Biochemist: This site poses a mixed chemical problem. The target, a thioredoxin-dependent peroxiredoxin from Acetobacteraceae, offers arginines and lysines that want acidic partners. Beside them lie a small patch of proline, glycine, cysteine and threonine, and a strand with an exposed methionine and tyrosine. A binder has to satisfy charge, shape and backbone polarity together. The structures and the binding effects we discuss are all computed; none has been measured in an experiment.

The target sequence: MIDIGDKAPSFRLQASHGREVDSGKLSGRPYLLYFYPRADTPGCTTQACGIQESLPKFDELDLTVIGVSPDPVAKIDKFAEKFGLQFPLASDPDHALADQYGTWVEKTMYGKMSFGMERSSFLVDGQGIVRGVWRKVKPDAHAALVAEAAAAL

The starting binder, a 68-residue helical minibinder: GIEAELRRIKKKYGDDPDKQLRAFVRYMKKNGIETTADSVARELSKYPEYQNVFDVLSEYDDFDLKYQ

Computed backbone of the complex, before any changes:
Amino acid sequence: MIDIGDKAPSFRLQASHGREVDSGKLSGRPYLLYFYPRADTPGCTTQACGIQESLPKFDELDLTVIGVSPDPVAKIDKFAEKFGLQFPLASDPDHALADQYGTWVEKTMYGKMSFGMERSSFLVDGQGIVRGVWRKVKPDAHAALVAEAAAAL
Amino acid sequence: GIEAELRRIKKKYGDDPDKQLRAFVRYMKKNGIETTADSVARELSKYPEYQNVFDVLSEYDDFDLKYQ
Repeated sequence: MIDIGDKAPSFRLQASHGREVDSGKLSGRPYLLYFYPRADTPGCTTQACGIQESLPKFDELDLTVIGVSPDPVAKIDKFAEKFGLQFPLASDPDHALADQYGTWVEKTMYGKMSFGMERSSFLVDGQGIVRGVWRKVKPDAHAALVAEAAAAL
Repeated sequence: GIEAELRRIKKKYGDDPDKQLRAFVRYMKKNGIETTADSVARELSKYPEYQNVFDVLSEYDDFDLKYQ
């Protein structure tokens, strides 16, 4: 399970607005990689809008923000357009990146097994080292936690 | 009750388990039933015929269910 001090896994994913996010192109700059369960739910919207409102602050901190969900890119595009989200929202439809971060979580409840993307967030420094880890993060607290951690880099 | 409502929801939303789950969570809220993931799972687990709806629940966290 990824923790503070680990080297962040590399990735290359399709994202909103016809973009591709490539971890190789982020070298030398800090980034936030956050995972959310599903586009256009109340929690995922609250979280994304909080990030959007904080973009001027993140720009001051030289912080790139990338959101990740299992949704197809077409659904993510509609989500981004609906709420005016200007930062990249990437698609991990095979949950391959989520598996590397331990955010594709197994739940066994009442004798039945299922999987889902756990709301989690990872701050990675310019050397590709994980410096912040928030699992089961609350959507409305997320942006402030990230800003505080990024300012301390 | 709950079983009768699940039948109405399935009739309305056919084979769309996501819409069925969202409608069921709204029903639970309207009737004062707690909508944490555990509570929704517990109710759905009583009805094996709704396994497909149960499976979609993993895509929602407690925050999403509370405000659905």

Biochemist: The first step is F63R, on the binder's last helix. If F63R were adopted, would it be worth keeping for binding purposes?

Structural biologist: No, predicted binding declines with it, so the start remains the baseline. F63 packs on the target's G43 and P139. The model gives no clear placement for R63, so its new contacts are unknown. My inference is that a positive charge is unwelcome here, with the target's K138 and R119 nearby.

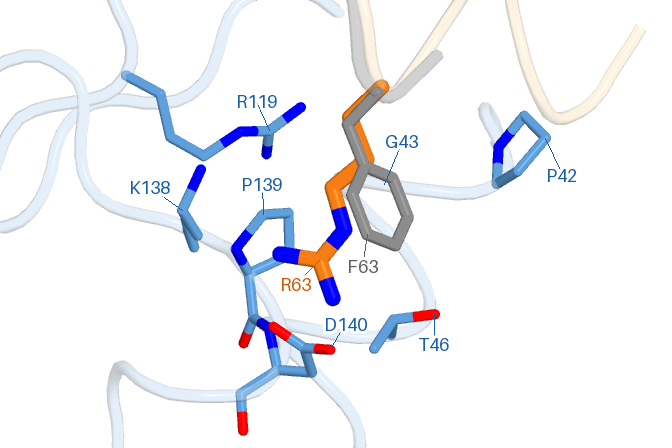
Close-up of F63R, laid onto the earlier design's pose, with the old side chain gray, the new one orange and target residues including G43, K138 and P139 blue. Only one of the repeated predictions is pictured each time, with dashes for its possible hydrogen bonds; the description keeps to bonds found in a majority of the models.

Biochemist: Next, P48F + F63Y + D64S. Position 48 is in a loop; 63 and 64 are neighbors on the last helix. Suppose all three were present. Would this binder become a poorer binder of the target?

Structural biologist: Yes, a poorer one by prediction, and the baseline stays. P48 has no steady contact to lose. F63 has its packing on G43 and P139. D64 does much more: it hydrogen-bonds to T41 and to the backbone of G43, and forms a salt bridge with R119. Serine has no charge to offer R119, which may contribute, but the swaps came together and the new side chains aren't placed reliably.

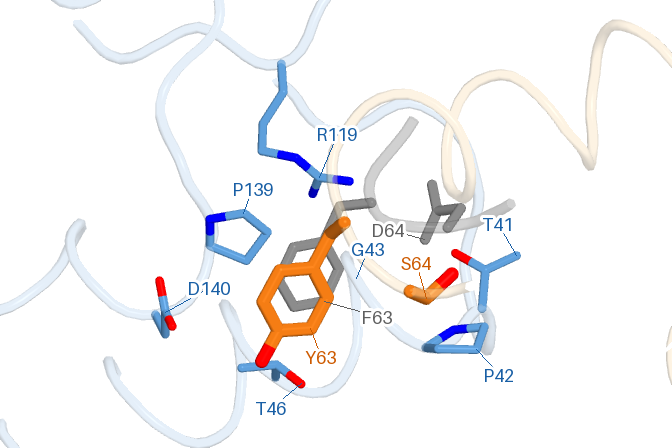
Close-up of F63Y and D64S, with target residues including T41, G43, R119 and P139.

Biochemist: Now Y67R, one turn further along that helix. Where does the Y67R variant stand relative to the baseline in terms of binding the target?

Structural biologist: Behind it, according to the predictions, so Y67 stays. The tyrosine packs on the target's P42. The arginine's position is uncertain. A likely reason is that it brings a positive charge to a spot where the neighboring target residues, T41 to T46, include no acid to pair with it.

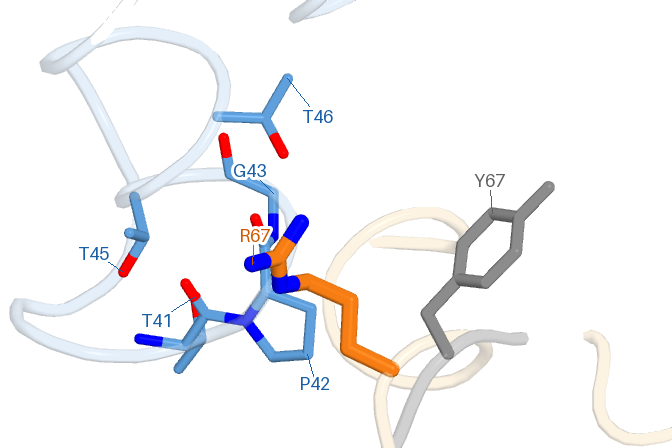
Close-up of Y67R, laid onto the earlier design's pose, with target residues T41, P42, G43, T45 and T46.

Biochemist: The next step is Y47F + F63E + Y67Q: one loop position and two on the last helix. Does this trio affect how the binder binds the target?

Structural biologist: It seems to: predicted binding improves, and all three swaps enter the baseline. E63 still packs on P139, gives up G43 and gains a salt bridge with K138. Q67 keeps P42 and adds a hydrogen bond to T46. Position 47 has no steady contact before or after. The added polar pairings plausibly help, though the trio can't tell us how much each swap matters. Elsewhere, V56 now packs on R38 and S58 on M109, while R22 is no longer close to R38.

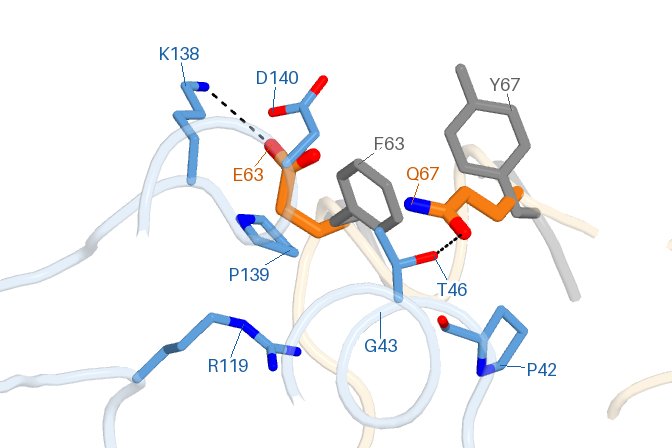
Close-up of F63E and Y67Q, with target residues including P42, T46, K138 and P139.

Biochemist: A37V comes next, on helix 3. If A37V were adopted, would it be worth keeping for binding purposes?

Structural biologist: No, it is predicted to bind less well, so A37 stays. Both alanine and valine pack on the target's M109, so the direct contact doesn't explain the drop. Other contacts shift: V56 and Y60 lose their packing on R38, while Q67 gains some on G43. Whether those shifts cause the decline is unclear.

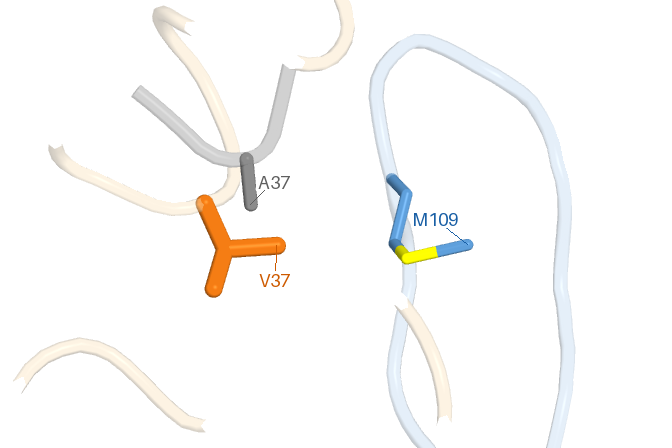
Close-up of A37V, with the target's M109.

Biochemist: Right beside it is D38E, which keeps the charge and lengthens the side chain. Suppose D38E were present. Would this binder become a poorer binder of the target?

Structural biologist: Yes, a much poorer one in the predictions, and the baseline keeps D38. That aspartate's side chain hydrogen-bonds to the backbone of the target's Y110. The glutamate has no dependable modelled position. Since the charge is unchanged, the extra length is the probable culprit.

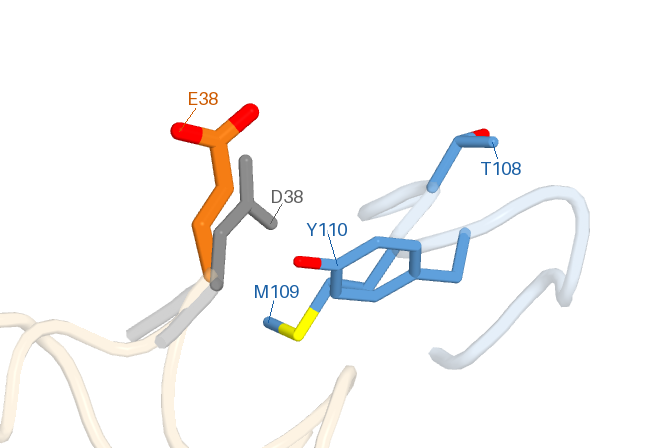
Close-up of D38E, with target residues T108, M109 and Y110.

Biochemist: Then D18N + L57Y + E63G, spread over helices 2, 4 and 5. Where does this variant stand relative to the baseline?

Structural biologist: Far behind it, as modelled; none of the three is kept. D18 packs on R38 and forms salt bridges with R38 and K75. L57 packs on M109. E63 pairs with K138 and packs on P139. Asparagine and glycine remove two acids that face basic target residues, which probably hurts. Still, no swap can be blamed individually, and the new contacts are unresolved.

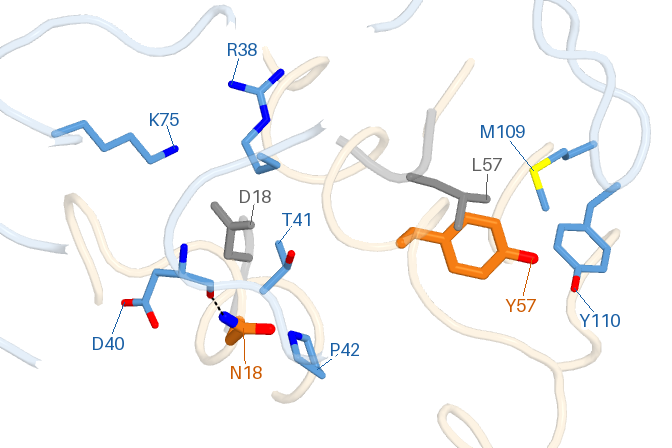
Close-up of D18N and L57Y, with target residues including R38, K75 and M109.

Biochemist: Let's take position 63 alone, with E63D. Does E63D affect how the binder binds the target?

Structural biologist: It seems to: binding is predicted to weaken sharply, and E63 stays. The glutamate has its salt bridge with K138 and its packing on P139. Aspartate carries the same charge on a shorter side chain, so I infer that it reaches these partners less well. The model doesn't place it firmly enough to confirm that.

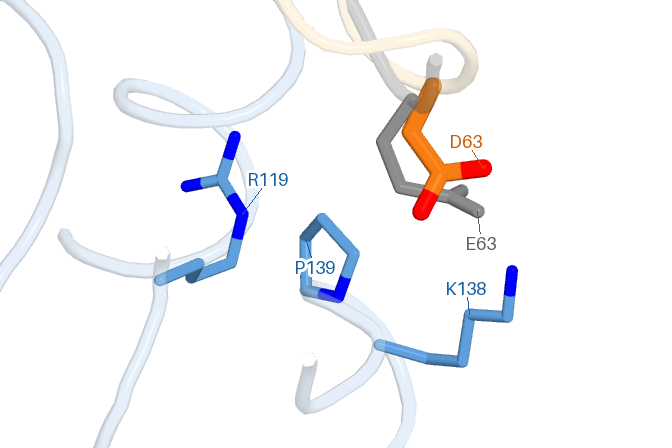
Close-up of E63D, with target residues R119, K138 and P139.

Biochemist: The next step is A37G + D61A + Q67N, on helix 3, a loop and the last helix. If these were adopted, would they be worth keeping for binding purposes?

Structural biologist: No, predicted binding falls steeply, and the baseline is unchanged. A37 packs on M109. D61 packs on P37 and forms a salt bridge with R119. Q67 packs on P42 and hydrogen-bonds to T46. All three replacements are smaller, and alanine can't pair with R119, so lost contact is a reasonable guess. The trio doesn't show which loss matters most.

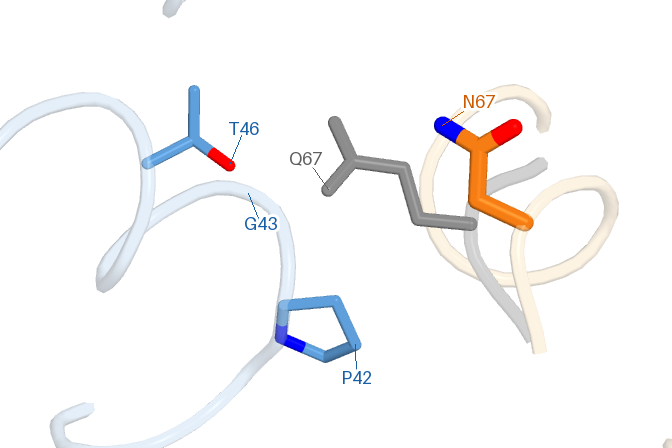
Close-up of Q67N, laid onto the earlier design's pose, with target residues P42, G43 and T46.

Biochemist: Back to helix 3 for D38M. Suppose D38M were present. Would this binder become a poorer binder of the target?

Structural biologist: Yes, far poorer by prediction, so D38 stays again. The aspartate's hydrogen bond to the backbone of Y110 is at stake. Methionine is nonpolar and can't replace that bond, which is the likely reason. Its own placement is unclear.

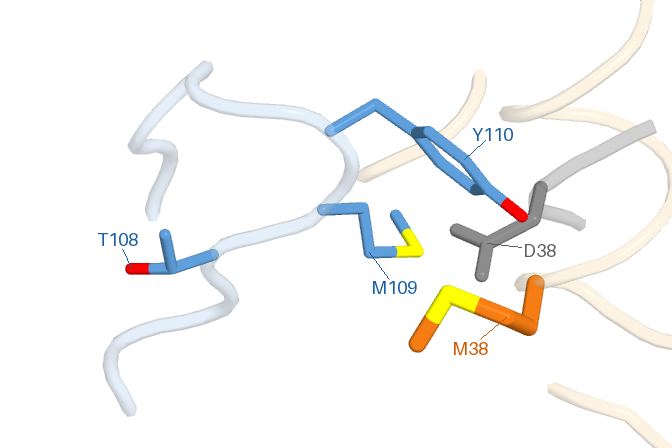
Close-up of D38M, with target residues T108, M109 and Y110.

Biochemist: Now A41P + R42S + E59D: two neighbors on helix 3 and one residue on helix 4. Where does this variant stand relative to the baseline?

Structural biologist: Well behind it in the predictions, and nothing is carried forward. A41 packs on M109 and R42 on Y110. E59 packs on R38 and forms a salt bridge with it, despite sitting near the like-charged D71. Proline tends to disturb a helix, so A41P is a suspect, but the other two swaps are not cleared. The new contacts can't be read with confidence.

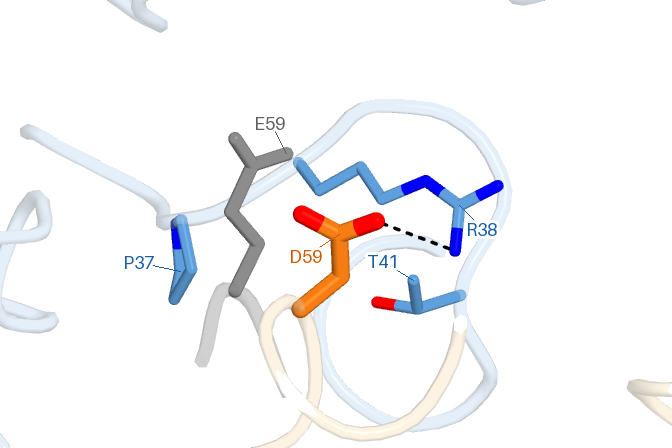
Close-up of E59D, with target residues P37, R38 and T41.

Biochemist: The next combination is R22G + D38N + A41P, on helices 2 and 3. Does it affect how the binder binds the target?

Structural biologist: It seems to: binding is expected to weaken, and the baseline holds. In the baseline, R22 hydrogen-bonds to the backbone of D40, and D38 to the backbone of Y110. G22 and N38 have no steady contact, while P41 still packs on M109. D55 gains a salt bridge with K112, but A37 loses M109 and D61 loses P37. The two missing hydrogen bonds offer a plausible reason, without separating the swaps.

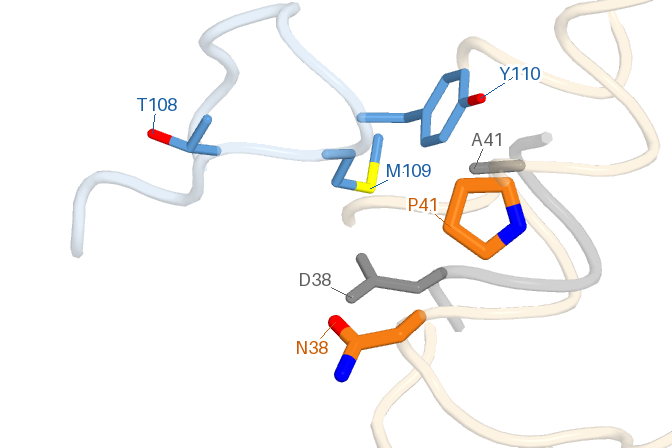
Close-up of A41P and D38N, with target residues T108, M109 and Y110.

Biochemist: R22Q takes position 22 by itself. If R22Q were adopted, would it be worth keeping for binding purposes?

Structural biologist: Yes, predicted binding improves with it, and Q22 joins the baseline. The contacts don't explain why. Arginine has its hydrogen bond to the backbone of D40, whereas glutamine only lightly touches D40, T41 and P42. What the swap does show is that the arginine isn't needed here.

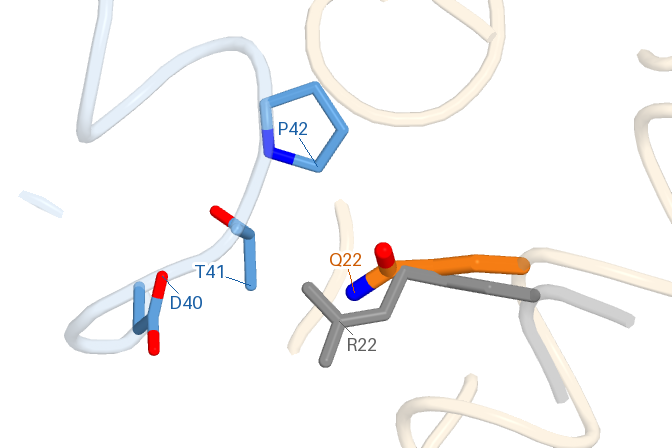
Close-up of R22Q, with target residues D40, T41 and P42.

Biochemist: Position 63 again, now with a large aromatic: E63W. Suppose E63W were present. Would this binder become a poorer binder of the target?

Structural biologist: Yes, a poorer one, the model suggests, so E63 stays. Tryptophan packs on G43, T46 and P139, a broader contact than glutamate's. But the salt bridge with K138 goes, as do D64's hydrogen bond to the backbone of C44 and Q67's to T46. D18 gains packing on R38. I infer that the added packing doesn't repay the lost polar contacts.

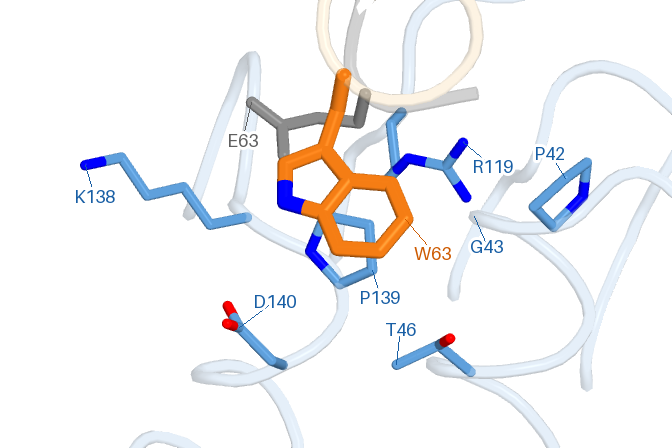
Close-up of E63W, with target residues including G43, T46, K138 and P139.

Biochemist: Next is P17A + A37V + D62E, on helices 2, 3 and 5. A37V has already been tried alone, on an earlier baseline. Where does this trio stand relative to the current one?

Structural biologist: Ahead of it, by prediction, and all three swaps are carried forward. Positions 17 and 62 have no steady target contact before or after. V37 packs on M109, just as A37 does. Q67 gains packing on G43, and V56 loses its packing on R38. These contacts don't account for the gain. Valine is evidently tolerated in this setting, but it can't be given the credit.

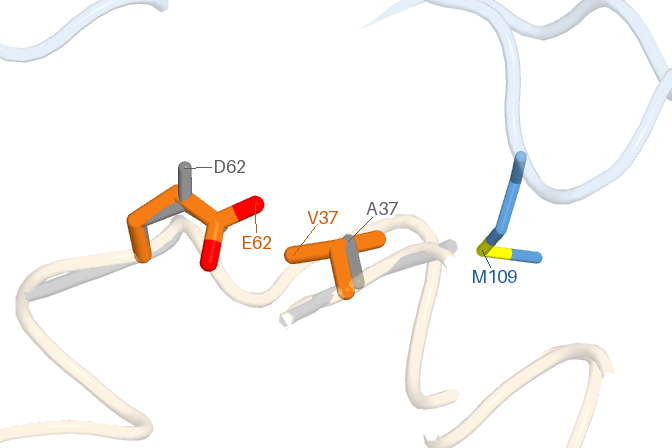
Close-up of A37V and D62E, with the target's M109.

Biochemist: Now E59L + Y60G + D64S, from the end of helix 4 into the last helix. Does this trio affect how the binder binds the target?

Structural biologist: It seems to: predicted binding weakens severely, and the baseline stands. E59 has its salt bridge with R38. Y60 packs on R38 and T41, and its backbone hydrogen-bonds to K107. D64 pairs with R119 and hydrogen-bonds to T41 and to the backbone of G43 and C44. Losing two acids that face arginines probably costs a good deal, though the shares can't be divided. The replacements have no trustworthy placement.

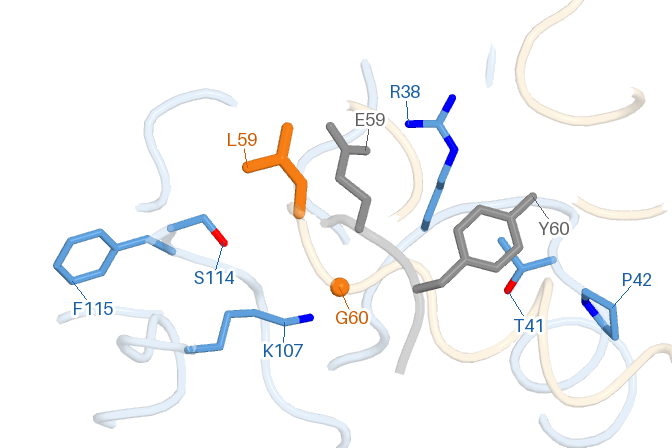
Close-up of E59L and Y60G, laid onto the earlier design's pose, with target residues including R38, T41 and K107.

Biochemist: The next step is S58L + D61M + Q68E: helix 4, a loop and the tail. If these were adopted, would they be worth keeping for binding purposes?

Structural biologist: No, binding is predicted to drop sharply, and none is kept. S58 packs on M109, and its backbone hydrogen-bonds to K107. D61 packs on P37 and pairs with R119. Q68 packs on P42. Methionine has no charge for R119, a likely part of the problem, but the trio hides each swap's share and the new contacts remain uncertain.

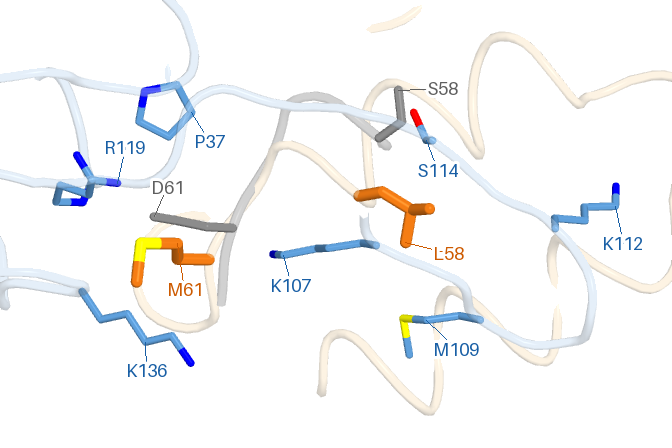
Close-up of S58L and D61M, with target residues including P37, K107, M109 and R119.

Biochemist: D64Q tests position 64 without companions. Suppose D64Q were present. Would this binder become a poorer binder of the target?

Structural biologist: Yes, a far poorer one in the model, so D64 stays. The aspartate combines a salt bridge with R119, contact with T41, and hydrogen bonds to the backbone of G43 and C44. Glutamine is polar but neutral, so it can't form that salt bridge, which is the probable reason. Its actual position is unresolved.

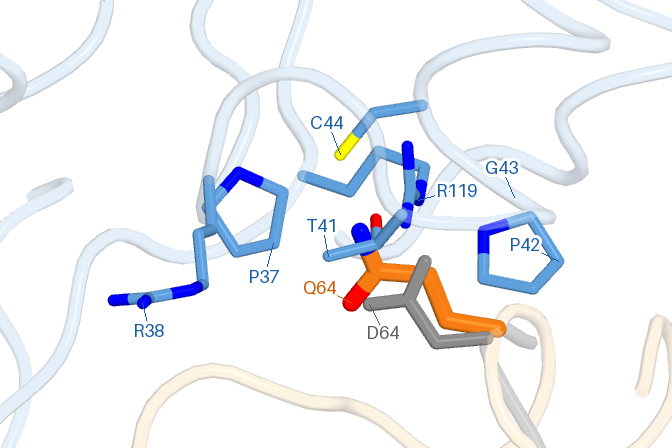
Close-up of D64Q, laid onto the earlier design's pose, with target residues including T41, G43, C44 and R119.

Biochemist: And S58G + E59D + Y60F, three consecutive residues where helix 4 runs into the loop. Where does this variant stand relative to the baseline?

Structural biologist: Behind it, by prediction, so the baseline is unchanged. G58 keeps the backbone hydrogen bond to K107 but loses the packing on M109. D59 keeps both its packing on R38 and the salt bridge. F60 still packs on R38 and T41, but its backbone no longer bonds to K107. Q67 also loses its packing on G43. The lost contacts may explain the decline, but not which swap is responsible.

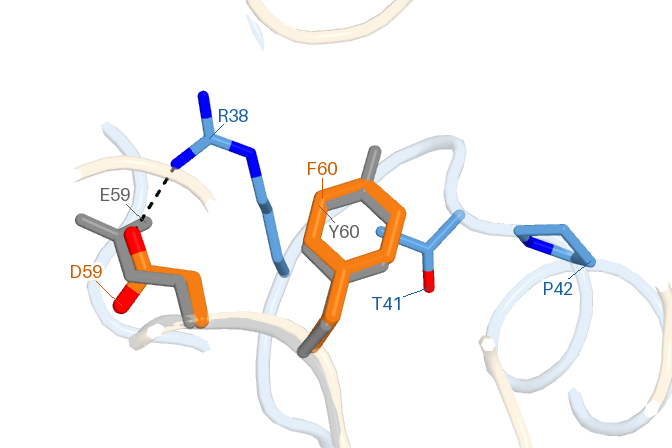
Close-up of Y60F and E59D, with target residues R38, T41 and P42.

Biochemist: Which design finishes best?

Structural biologist: The one that took in P17A + A37V + D62E, on top of R22Q and Y47F + F63E + Y67Q. It is predicted to be far better than the start, with a confidently modelled interface.

The final sequence: GIEAELRRIKKKYGDDADKQLQAFVRYMKKNGIETTVDSVARELSKFPEYQNVFDVLSEYDEEDLKQQ

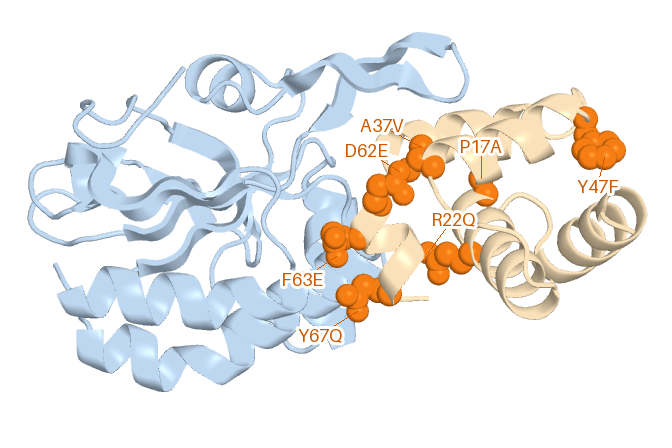
The whole final complex, with the target pale blue, the binder pale orange, and the side chains that differ from the start shown as orange spheres.

Biochemist: So what does this target want from a binder?

Structural biologist: The predictions favor acids of the right length facing its basic residues. At 63, glutamate is preferred: it pairs with K138, and aspartate and tryptophan each do worse in its place. At 64, keep aspartate for R119, T41 and the backbone of G43 and C44; glutamine alone is very costly. At 38, keep aspartate for the backbone of Y110, since glutamate and methionine each fail badly alone.

Biochemist: And where is the evidence softer?

Structural biologist: D18 and E59 face R38, and D61 faces R119. Their replacements did poorly, but always in company, so keeping these acids is sensible rather than proven. At 67, glutamine suits P42 and T46, though it arrived with other swaps; arginine there is disfavored. At 22, glutamine beats arginine for reasons the contacts don't show.

Biochemist: What about the nonpolar side?

Structural biologist: M109 wants modest nonpolar side chains around it: A41, L57, F54, and alanine or valine at 37, where the better choice depends on the rest of the design. Y60 packs on R38 and T41. Avoid positive charge at 63 and 67, and be wary of proline at 41, which appeared only in losing combinations. Above all, don't trade a well-placed polar contact for bulk: at 63, the larger surface of tryptophan isn't predicted to make up for it.